# Nanobody variants against a Chromatiaceae amino acid kinase family protein

The site examined on the aspartate/glutamate/uridylate kinase from Chromatiaceae mixes charged side chains, small nonpolar patches and glycine-containing loops. A binder to such a surface has to cover nonpolar atoms while replacing the hydrogen bonds that polar groups would otherwise make with water. All structures and binding effects described here were computed, and none has been tested experimentally.

Target sequence: MWVVKLGGSLYESHYLPRWLQRLATYEGQIVIVPGGGPFADQVRHAQNRWRIADACAHAMALLAMEQFGRLLQGLEPRLCLAASRKDIKQALSQQRVPIWLPAAELLDQPAIPESWEVTSDSLAVWLSGQLKARRLVLIKQARLSEPVISARALAAQGIVDAAFPHFLHSLTVPCYCITADDYLQITRTGMANMGTRICPDK

Starting nanobody (VHH) sequence: QVQLVESGGGLVQPGGSLRLSCVDSRSITPFFSNNWYRQAPGKERELVAALISSGITLYADSVKGRFTISRDNAKNTVYLQMRDLKPEDTAVYYCNLQDIFDPENSPWGQGTQVTVSS

Co-folded model of the target and the binder:
């Protein structure tokens, strides 16, 4: 089972429908983690305008991920929505591809401290650990030519957030970064090129 | 378009202090992460300090105890207070105000030079 994070920046990408088609037709098990897309931008504007507390902004950001997730499902109806890890496991057992809707499960369970400013990349790492995924794949706009990069170097290039190397350090699941225009790397039976392997910092 | 303006760099003797500032020209915008990076000649860019909202600060091991990152919301400014400066701190310092849900679209400043020499 793979966890695939579709970054919110893909909202602007011509490749988004093609990624969704490839993920929907892959014969293995995939769980999709949505980014926040333009909906997360509105959370930031609201927090700036009304000076709302970080906890409130965090809750709104999880809902923004759900809005983007519902957009993804609307674009590719073969995908399904799953609002809990239990629903994810049930969807996978039915050979469906769930999009994770994180808000209901995370807002009622303080398993992830709000002070960590849980990013969509860090949520994908967390979920990968919870589900014991075989791989975590991040779809990013940036193109990387190296077969391997450190998480620290990736953050220094602005491709992942500055806290991502810290979160990845505790993950035992292999993590990869694939550029958005390489959607052909996912086939019906596997992935021809996993992209760039992200190595945790020591 | 977002324009970040760094200031406060300059020439300082070893053991000296500088305070770098980063201003977002658009207004007060609470970014989820406020970062300072640096790049010395011939080296890769490295994280110096990050202030992730009000709860988490991260520092490079080489600057822990000497550098402090902070934000003044009234002035819409992110600071890097540098104390006990060493020649190895010589670099161009960049601020990066990052949306942690979509870091690839986050703006970078143009950089400010810090030089530590006797």
């Amino acid at each position: 089972m793979w966890v695939v994070k579709l970054g919110g920046s893909l909202y602007e990408s011509h490749y988004l429908p093609r990624w969704l088609q490839r993920l929907a037709t892959y014969e293995g098990q995939i769980v999709i983690v949505p980014g926040g897309g333009p909906f997360a931008d509105q959370v930031r504007h609201a927090q700036n305008r009304w000076r709302i507390a970080d906890a409130c902004a965090h809750a709104m950001a999880l809902l923004a991920m759900e809005q983007f997730g519902r957009l993804l499902q609307g674009l590719e109806p073969r995908l399904c929505l799953a609002a809990s890890r239990k629903d994810i496991k049930q969807a996978l057992s039915q050979q469906r591809v769930p999009i994770w809707l994180p808000a209901a499960e995370l807002l009622d369970q303080p398993a992830i401290p709000e002070s960590w400013e849980v990013t969509s990349d860090s949520l994908a790492v967390w979920l990968s650990g919870q589900l014991k995924a075989r791989r975590l794949v991040l779809i990013k706009q940036a193109r990387l030519s190296e077969p391997v990069i450190s998480a620290r170097a990736l953050a220094a290039q602005g491709i992942v957030d500055a806290a991502f190397p810290h979160f990845l350090h505790s993950l035992t699941v292999p993590c990869y970064c694939i550029t958005a225009d390489d959607y052909l790397q996912i086939t019906r039976t596997g992935m021809a090129n996993m992209g760039t392997r992200i190595c945790p910092d020591k | 378009q977002v324009q970040l303006v760094e200031s406060g760099g300059g020439l300082v003797q070893p053991g000296g202090s500088l305070r770098l500032s980063c201003v977002d020209s658009r207004s007060i915008t609470p970014f989820f992460s406020n970062n300072w990076y640096r790049q010395a000649p011939g080296k890769e860019r490295e994280l110096v300090a990050a202030l992730i909202s009000s709860g988490i600060t991260l520092y490079a091991d080489s600057v822990k105890g000497r550098f402090t990152i902070s934000r003044d919301n009234a002035k819409n400014t992110v600071y890097l207070q540098m104390r006990d400066l060493k020649p190895e701190d010589t670099a161009v310092y960049y601020c990066n105000l990052q949306d942690i849900f979509d870091p690839e679209n986050s703006p970078w400043g143009q950089g400010t030079q810090v030089t530590v020499s006797s």

Residues are numbered sequentially along each chain, without an antibody numbering scheme. Changes always refer to the nanobody, and each variant was made from and compared with the incumbent, the best design up to that point.

## 1. Q98N/D99Y

Q98N shortened an amide in CDR3, and D99Y replaced the adjacent acid with an aromatic ring. The starting design had no reliable pose, so neither original residue had assignable contacts. The pair was computed to be unfavorable and was dropped. The variant also lacked a dependable pose, leaving no structural explanation.

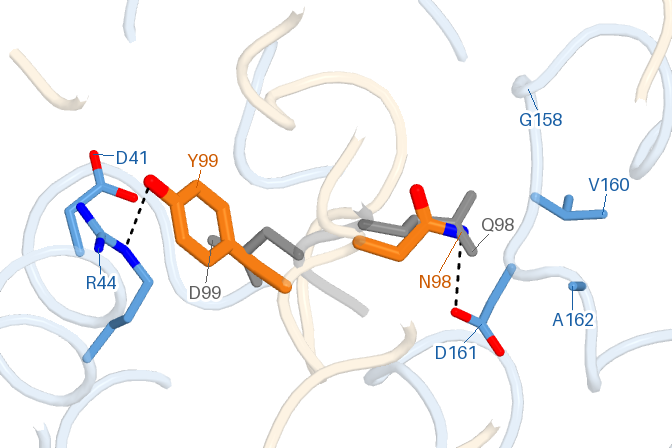
Q98N/D99Y with target D41, R44, G158 and V160 to A162; in all close-ups, old side chains are gray, new ones orange and target residues blue. Throughout, dashed lines are the polar contacts of just the one model drawn; the discussion ignores those that don't recur across predictions.

## 2. Q98Y/P103N

Two CDR3 residues with no established partners were replaced, Q98 by a bulky tyrosine and the rigid P103 by asparagine. The computed effect was unfavorable, and the starting design remained the incumbent. No trustworthy complex emerged to show which change mattered.

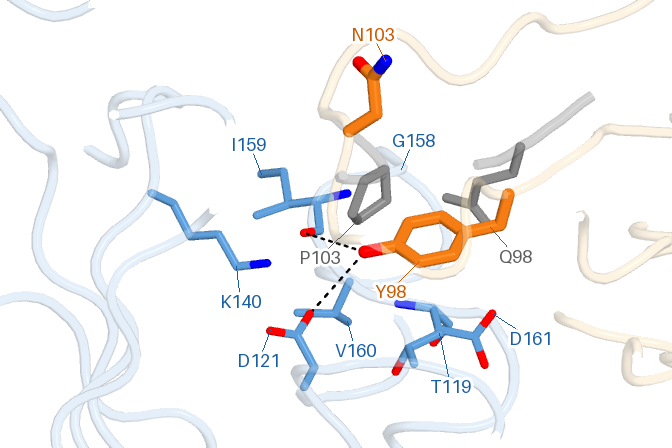
Q98Y/P103N with target T119, D121, K140 and G158 to D161.

## 3. A50S/E104L

A50S added a hydroxyl in CDR2, while E104L exchanged a CDR3 carboxylate for a nonpolar branch. The original contacts were again unknown. This combination was computed to be unfavorable and was discarded. Its placement on the target stayed uncertain, so contacts offered no reason.

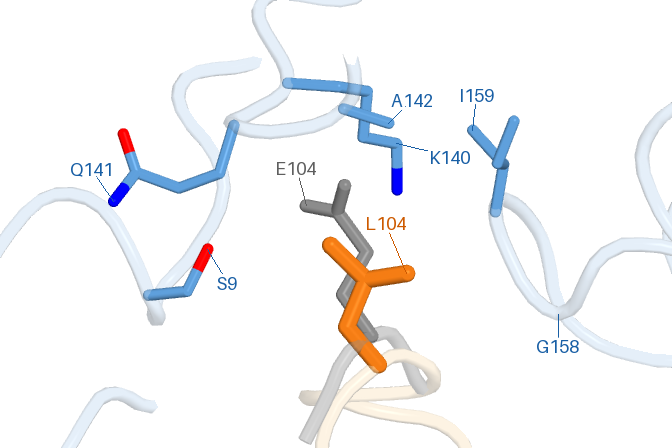
E104L with target S9, K140, Q141, A142, G158 and I159.

## 4. T29S/P30S/F31L/D102N

Three consecutive CDR1 residues became smaller or more flexible, and D102N removed a negative charge from CDR3. None had a defined partner beforehand. The set was computed to be favorable, and the variant became the incumbent.

A pose could now be assigned. Binder S29 lay against target R44, and both S29 and S30 hydrogen-bonded to Q47. S30 also bonded to target D54, while L31 packed against V43, R44 and A61. Binder N102 rested on target G8 and G37, bonding to the G37 backbone. Serines plausibly suited the polar helical face and leucine the neighboring nonpolar patch, but no single change could be credited.

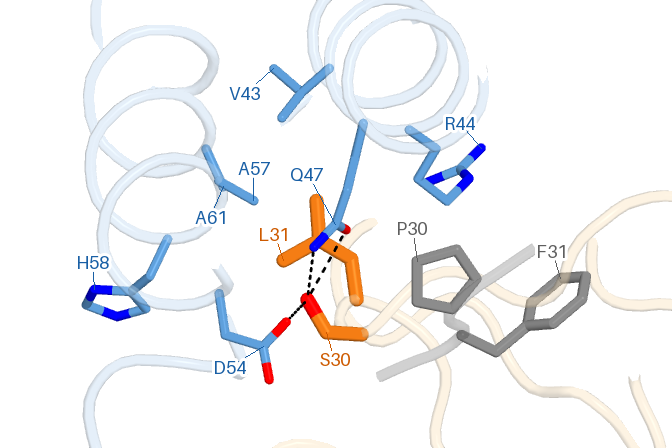
F31L and P30S, with the old binder laid onto the new pose, beside target V43, R44, Q47, D54, A57, H58 and A61.

## 5. S30M/N35R/L58Q/D99E

In CDR1, S30 had bonded to target Q47 and D54, and N35 had grazed A162. L58 of CDR2 had packed against target A163 and H166, while D99 of CDR3 had formed a salt bridge with R44 close to the like-charged D41. Replacing all four was computed to be strongly unfavorable, and variant 4 was retained.

The pose was no longer reliable. Loss of the serine hydroxyl, crowding by arginine or displacement of the carboxylate could each have contributed.

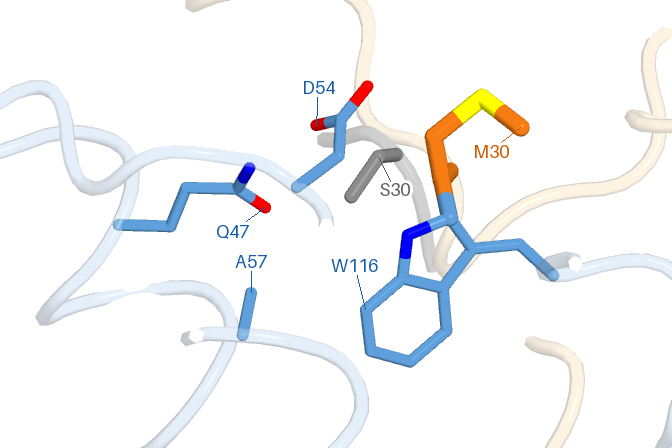
S30M with target Q47, D54, A57 and W116.

## 6. I56T/I100Q

Both changes made an isoleucine polar. I56 in CDR2 had touched target S115, and I100 in CDR3 had packed against V118 and T119. The pair was computed to be roughly neutral and was not adopted.

T56 had no persistent target contact. Q100 kept T119 and made a main-chain hydrogen bond with target S120. Either the gains and losses offset each other or neither isoleucine contributed much.

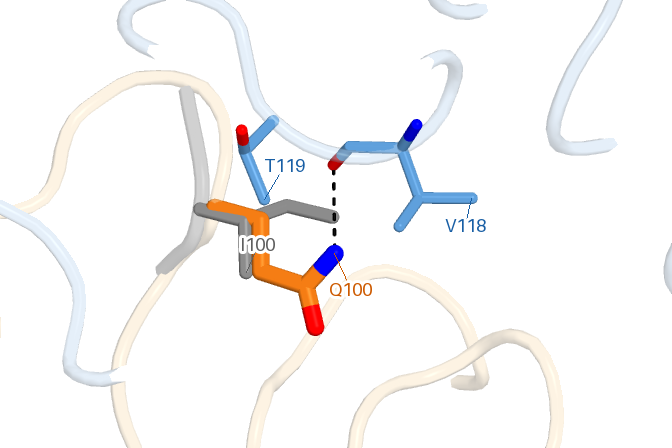
I100Q with target V118 and T119.

## 7. I100L

This change moved the branch point of the CDR3 side chain that lay against target V118 and T119. Predicted binding was essentially unchanged, and I100 stayed. Leucine covered the same residues, which, together with variant 6, suggested little demand for a particular side-chain shape here.

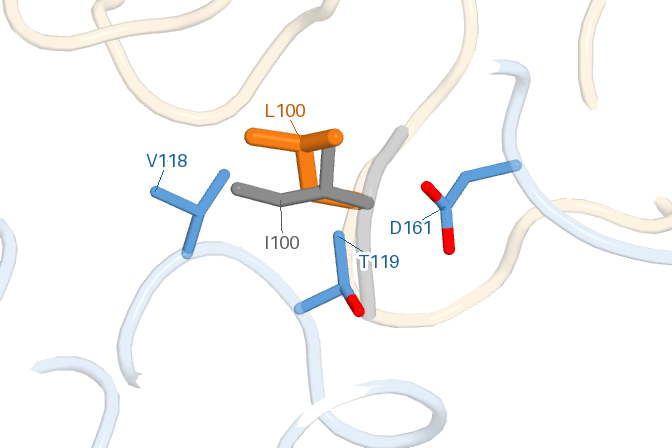
I100L with target V118, T119 and D161.

## 8. S30Y

Tyrosine replaced the CDR1 serine that had bonded to target Q47 and D54. The computed effect was about neutral, so variant 4 remained the incumbent.

Y30 preserved the bond from its backbone to Q47, packed against target D54, A57 and H58, and hydrogen-bonded to H58. The serine's side-chain bonds disappeared, as did the contact of binder L31 with target A61. The broader coverage apparently only balanced those losses.

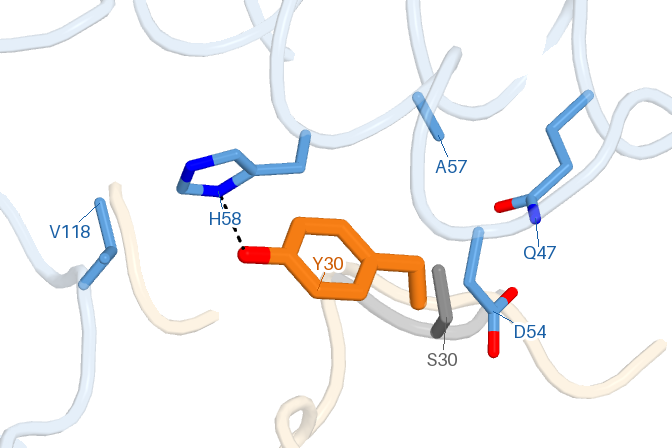
S30Y with target Q47, D54, A57, H58 and V118.

## 9. N35H/I56L

N35H introduced a ring where CDR1 had only brushed target A162, and I56L reshaped the CDR2 contact with S115. Together they were computed to be strongly unfavorable and were rejected.

No dependable pose remained. Position 56 had accepted threonine in variant 6, whereas both variants that enlarged N35 lost the pose. This cast suspicion on position 35, although it was never changed alone.

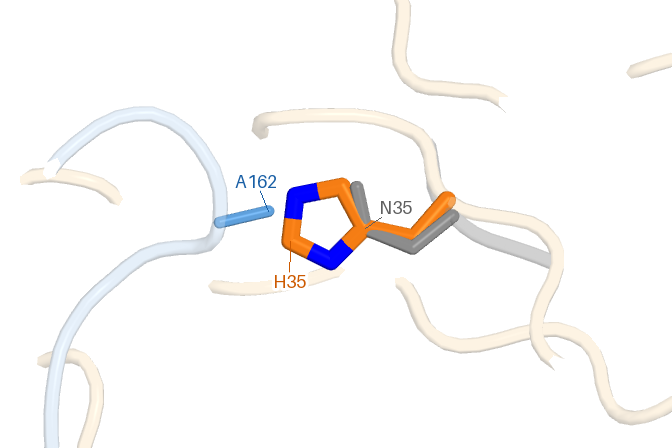
N35H with target A162.

## 10. I52L/L58I

Leucine and isoleucine traded places in CDR2, where I52 had packed against target V118 and A163, and L58 against A163 and H166. The exchange was computed to be favorable and gave a new incumbent.

L52 lay against target E117 and A163, while I58 kept its predecessor's partners. Binder S53 gained side-chain and backbone hydrogen bonds to E117, and the S30 backbone gained one to target H58. The altered branching may have seated CDR2 better against the E117 loop.

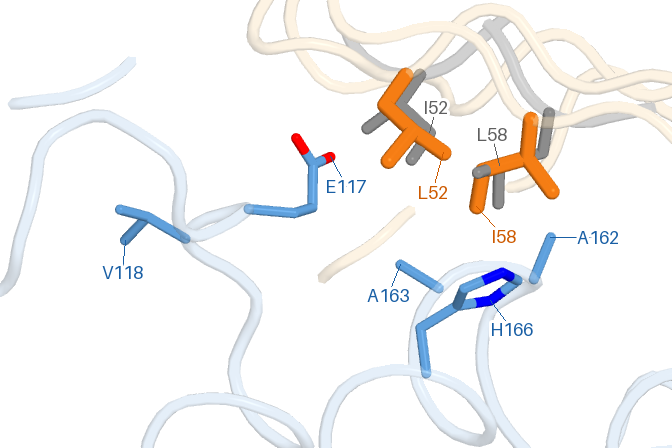
L58I and I52L with target E117, V118, A162, A163 and H166.

## 11. L31I/F101I

Isoleucine was placed at two nonpolar contacts. L31 of CDR1 had covered target V43, R44, H58 and A61, and F101 of CDR3 had packed against A61, M65 and S120. The result was computed to be unfavorable, and variant 10 was kept.

I31 reached target A57 but left H58 and A61. I101 touched A40, A61 and M65, and its backbone bonded to S120. Further along CDR3, N102 gained target G36 and P103 moved from I159 to D161, but E104 lost Q141. The β-branched residues may have filled the helical patch less well and shifted the loop, though their effects were not separated.

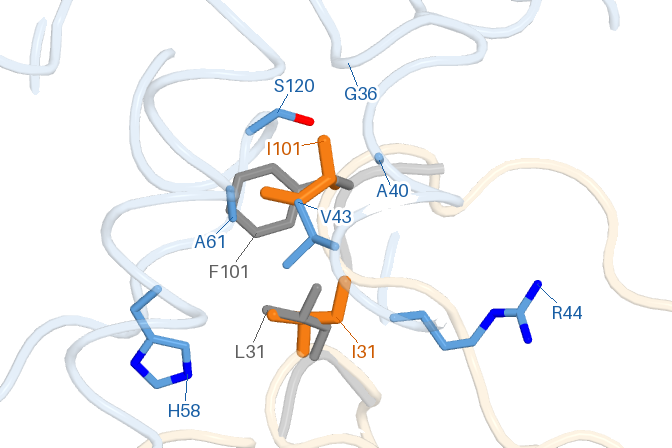
F101I and L31I with target G36, A40, V43, R44, H58, A61 and S120.

## 12. S27N/S30N/N102Q/E104D

Two CDR1 serines became amides: S27 had touched target N48, and S30 had contacted Q47, D54 and H58. In CDR3, N102, which had bonded to target D41 and the G37 backbone, was lengthened. E104 was shortened, having bonded to S9 and the backbones of Q141, A142 and G158. The computed effect was strongly unfavorable, and none of the changes was retained.

The pose became unreliable. Hydrogen bonds depend on distance, so even these conservative changes may have put polar groups out of register.

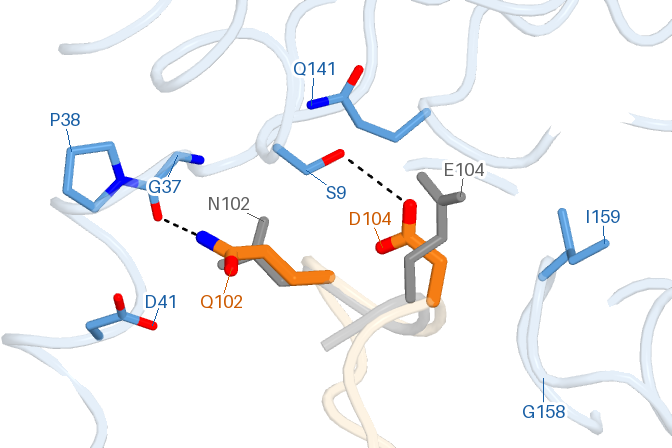
E104D and N102Q with target S9, G37, P38, D41, Q141, G158 and I159.

## 13. I28L

I28 of CDR1 had made only glancing contact with target N48. Its replacement by leucine was computed to be favorable and was carried forward.

L28 was just as peripheral. Elsewhere, binder R26 gained packing against target R44 and F101 against V118, while I58 lost A163 and P103 lost I159. The new residue's own contact did not explain the gain, which may have come from a change in loop conformation.

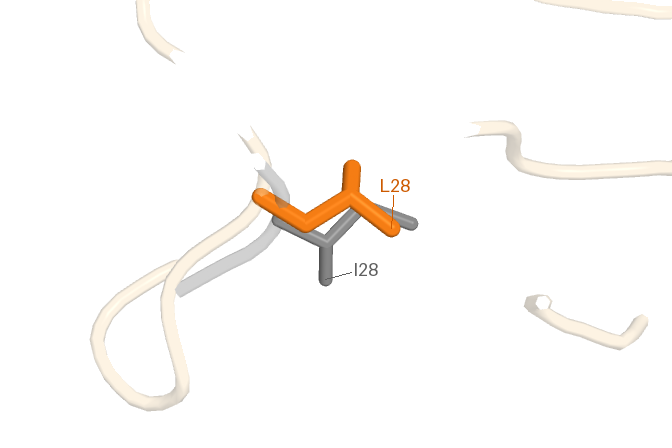
I28L, with no target residue close enough to be drawn.

## 14. I58L

This change restored the original CDR2 leucine at a position that now only skimmed target A162. It was computed to be about neutral, and variant 13 remained the incumbent.

L58 lightly touched A162 and A163, and binder F101 lost its contact with V118. The indifference to branching hinted that I52L had mattered more in variant 10, although the background had since changed.

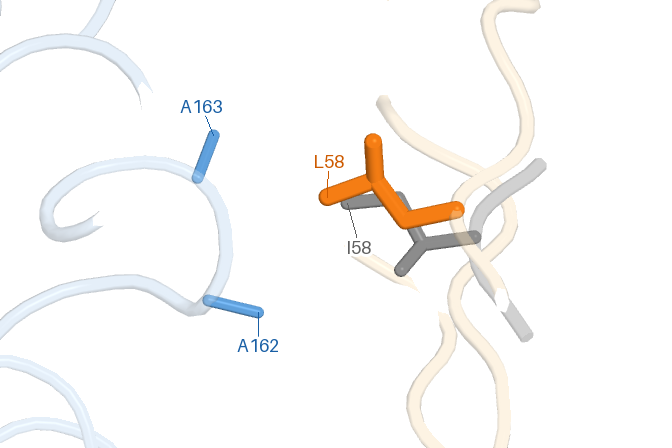
I58L with target A162 and A163.

## 15. Q98Y

Q98 of CDR3 had hydrogen-bonded to the backbones of target G158 and V160 and packed against D161. Tyrosine, now introduced alone, was computed to be strongly unfavorable and was not kept.

Y98 bonded to target D121 and the D161 backbone and packed against V160 and D161, but the glutamine's bonds were gone. Binder R26, P103 and E104 lost packing against R44, V160 and K140, respectively. New contacts of L31 and D99 with R44, and of I58 with A163, evidently did not compensate. The target loop probably needed an amide of glutamine's reach, consistent with variants 1 and 2.

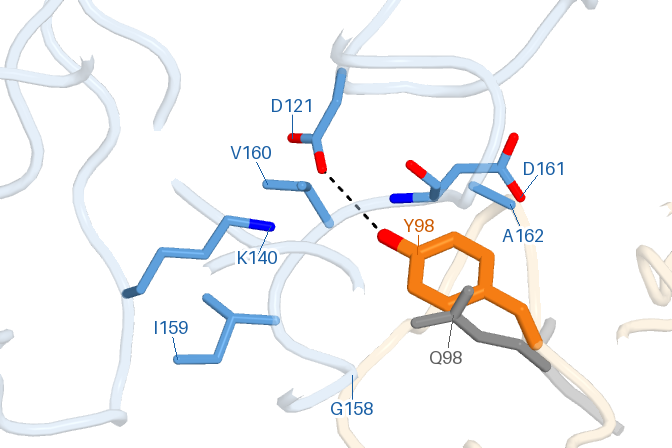
Q98Y with target D121, K140 and G158 to A162.

## 16. E104Q

E104Q removed a CDR3 charge with almost no change in size. The glutamate had packed against target K140, Q141 and I159 and bonded to S9 and the backbones of Q141 and A142. The change was computed to be strongly unfavorable, leaving the incumbent in place.

No reliable pose survived. A carboxylate accepts hydrogen bonds at both oxygens, which probably suited the hydroxyl and backbone NH groups here better than an amide could. The leucine and aspartate variants agreed with this reading but carried other changes.

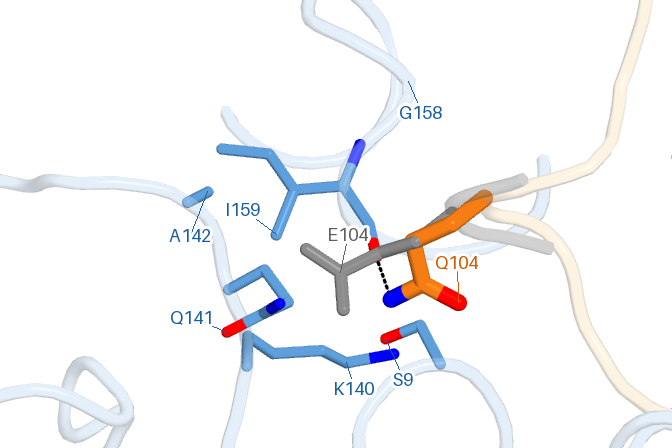
E104Q with target S9, K140, Q141, A142, G158 and I159.

## The best design and what the target wants

Variant 13 was the best overall, combining I28L/T29S/P30S/F31L/I52L/L58I/D102N. It was computed to be far more favorable than the starting design, although its interface was predicted with only moderate confidence.

Final sequence: QVQLVESGGGLVQPGGSLRLSCVDSRSLSSLFSNNWYRQAPGKERELVAALLSSGITIYADSVKGRFTISRDNAKNTVYLQMRDLKPEDTAVYYCNLQDIFNPENSPWGQGTQVTVSS

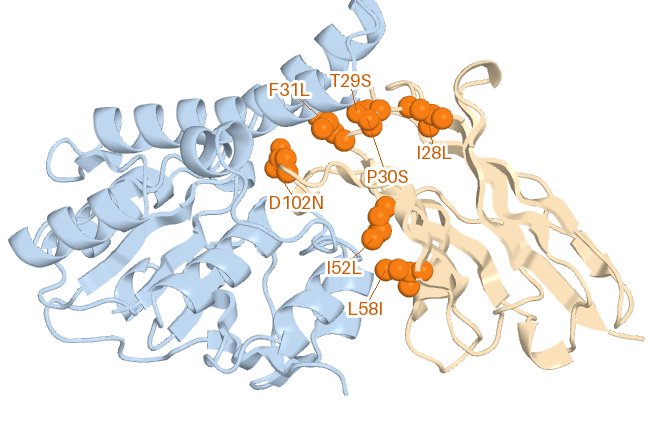
The final complex, with the target in pale blue, the binder in pale orange and side chains that differ from the start as orange spheres.

The predictions most clearly favored two inherited CDR3 residues: glutamate at 104, facing target S9 and the Q141/A142 backbone, and glutamine at 98, facing the G158/V160 backbone. With less direct evidence, they favored L31 and F101 over the nonpolar patch formed by target V43, A61, L62 and M65.

Around this core, the models favored small hydrogen-bonding residues at 29 and 30 near target Q47, although tyrosine was tolerated at 30. They also favored leucine at 28, and leucine at 52 with S53 and S54 bonding to target E117. N102 arrived in a favorable set but was never tested alone. Framework Y37, R45 and W108 covered target A156 and were not varied, while positions 58 and 100 accepted either leucine or isoleucine.

The predictions argued against neutralizing E104 or placing tyrosine at 98 and, more tentatively, against shortening E104, enlarging N35 or putting isoleucine at both 31 and 101.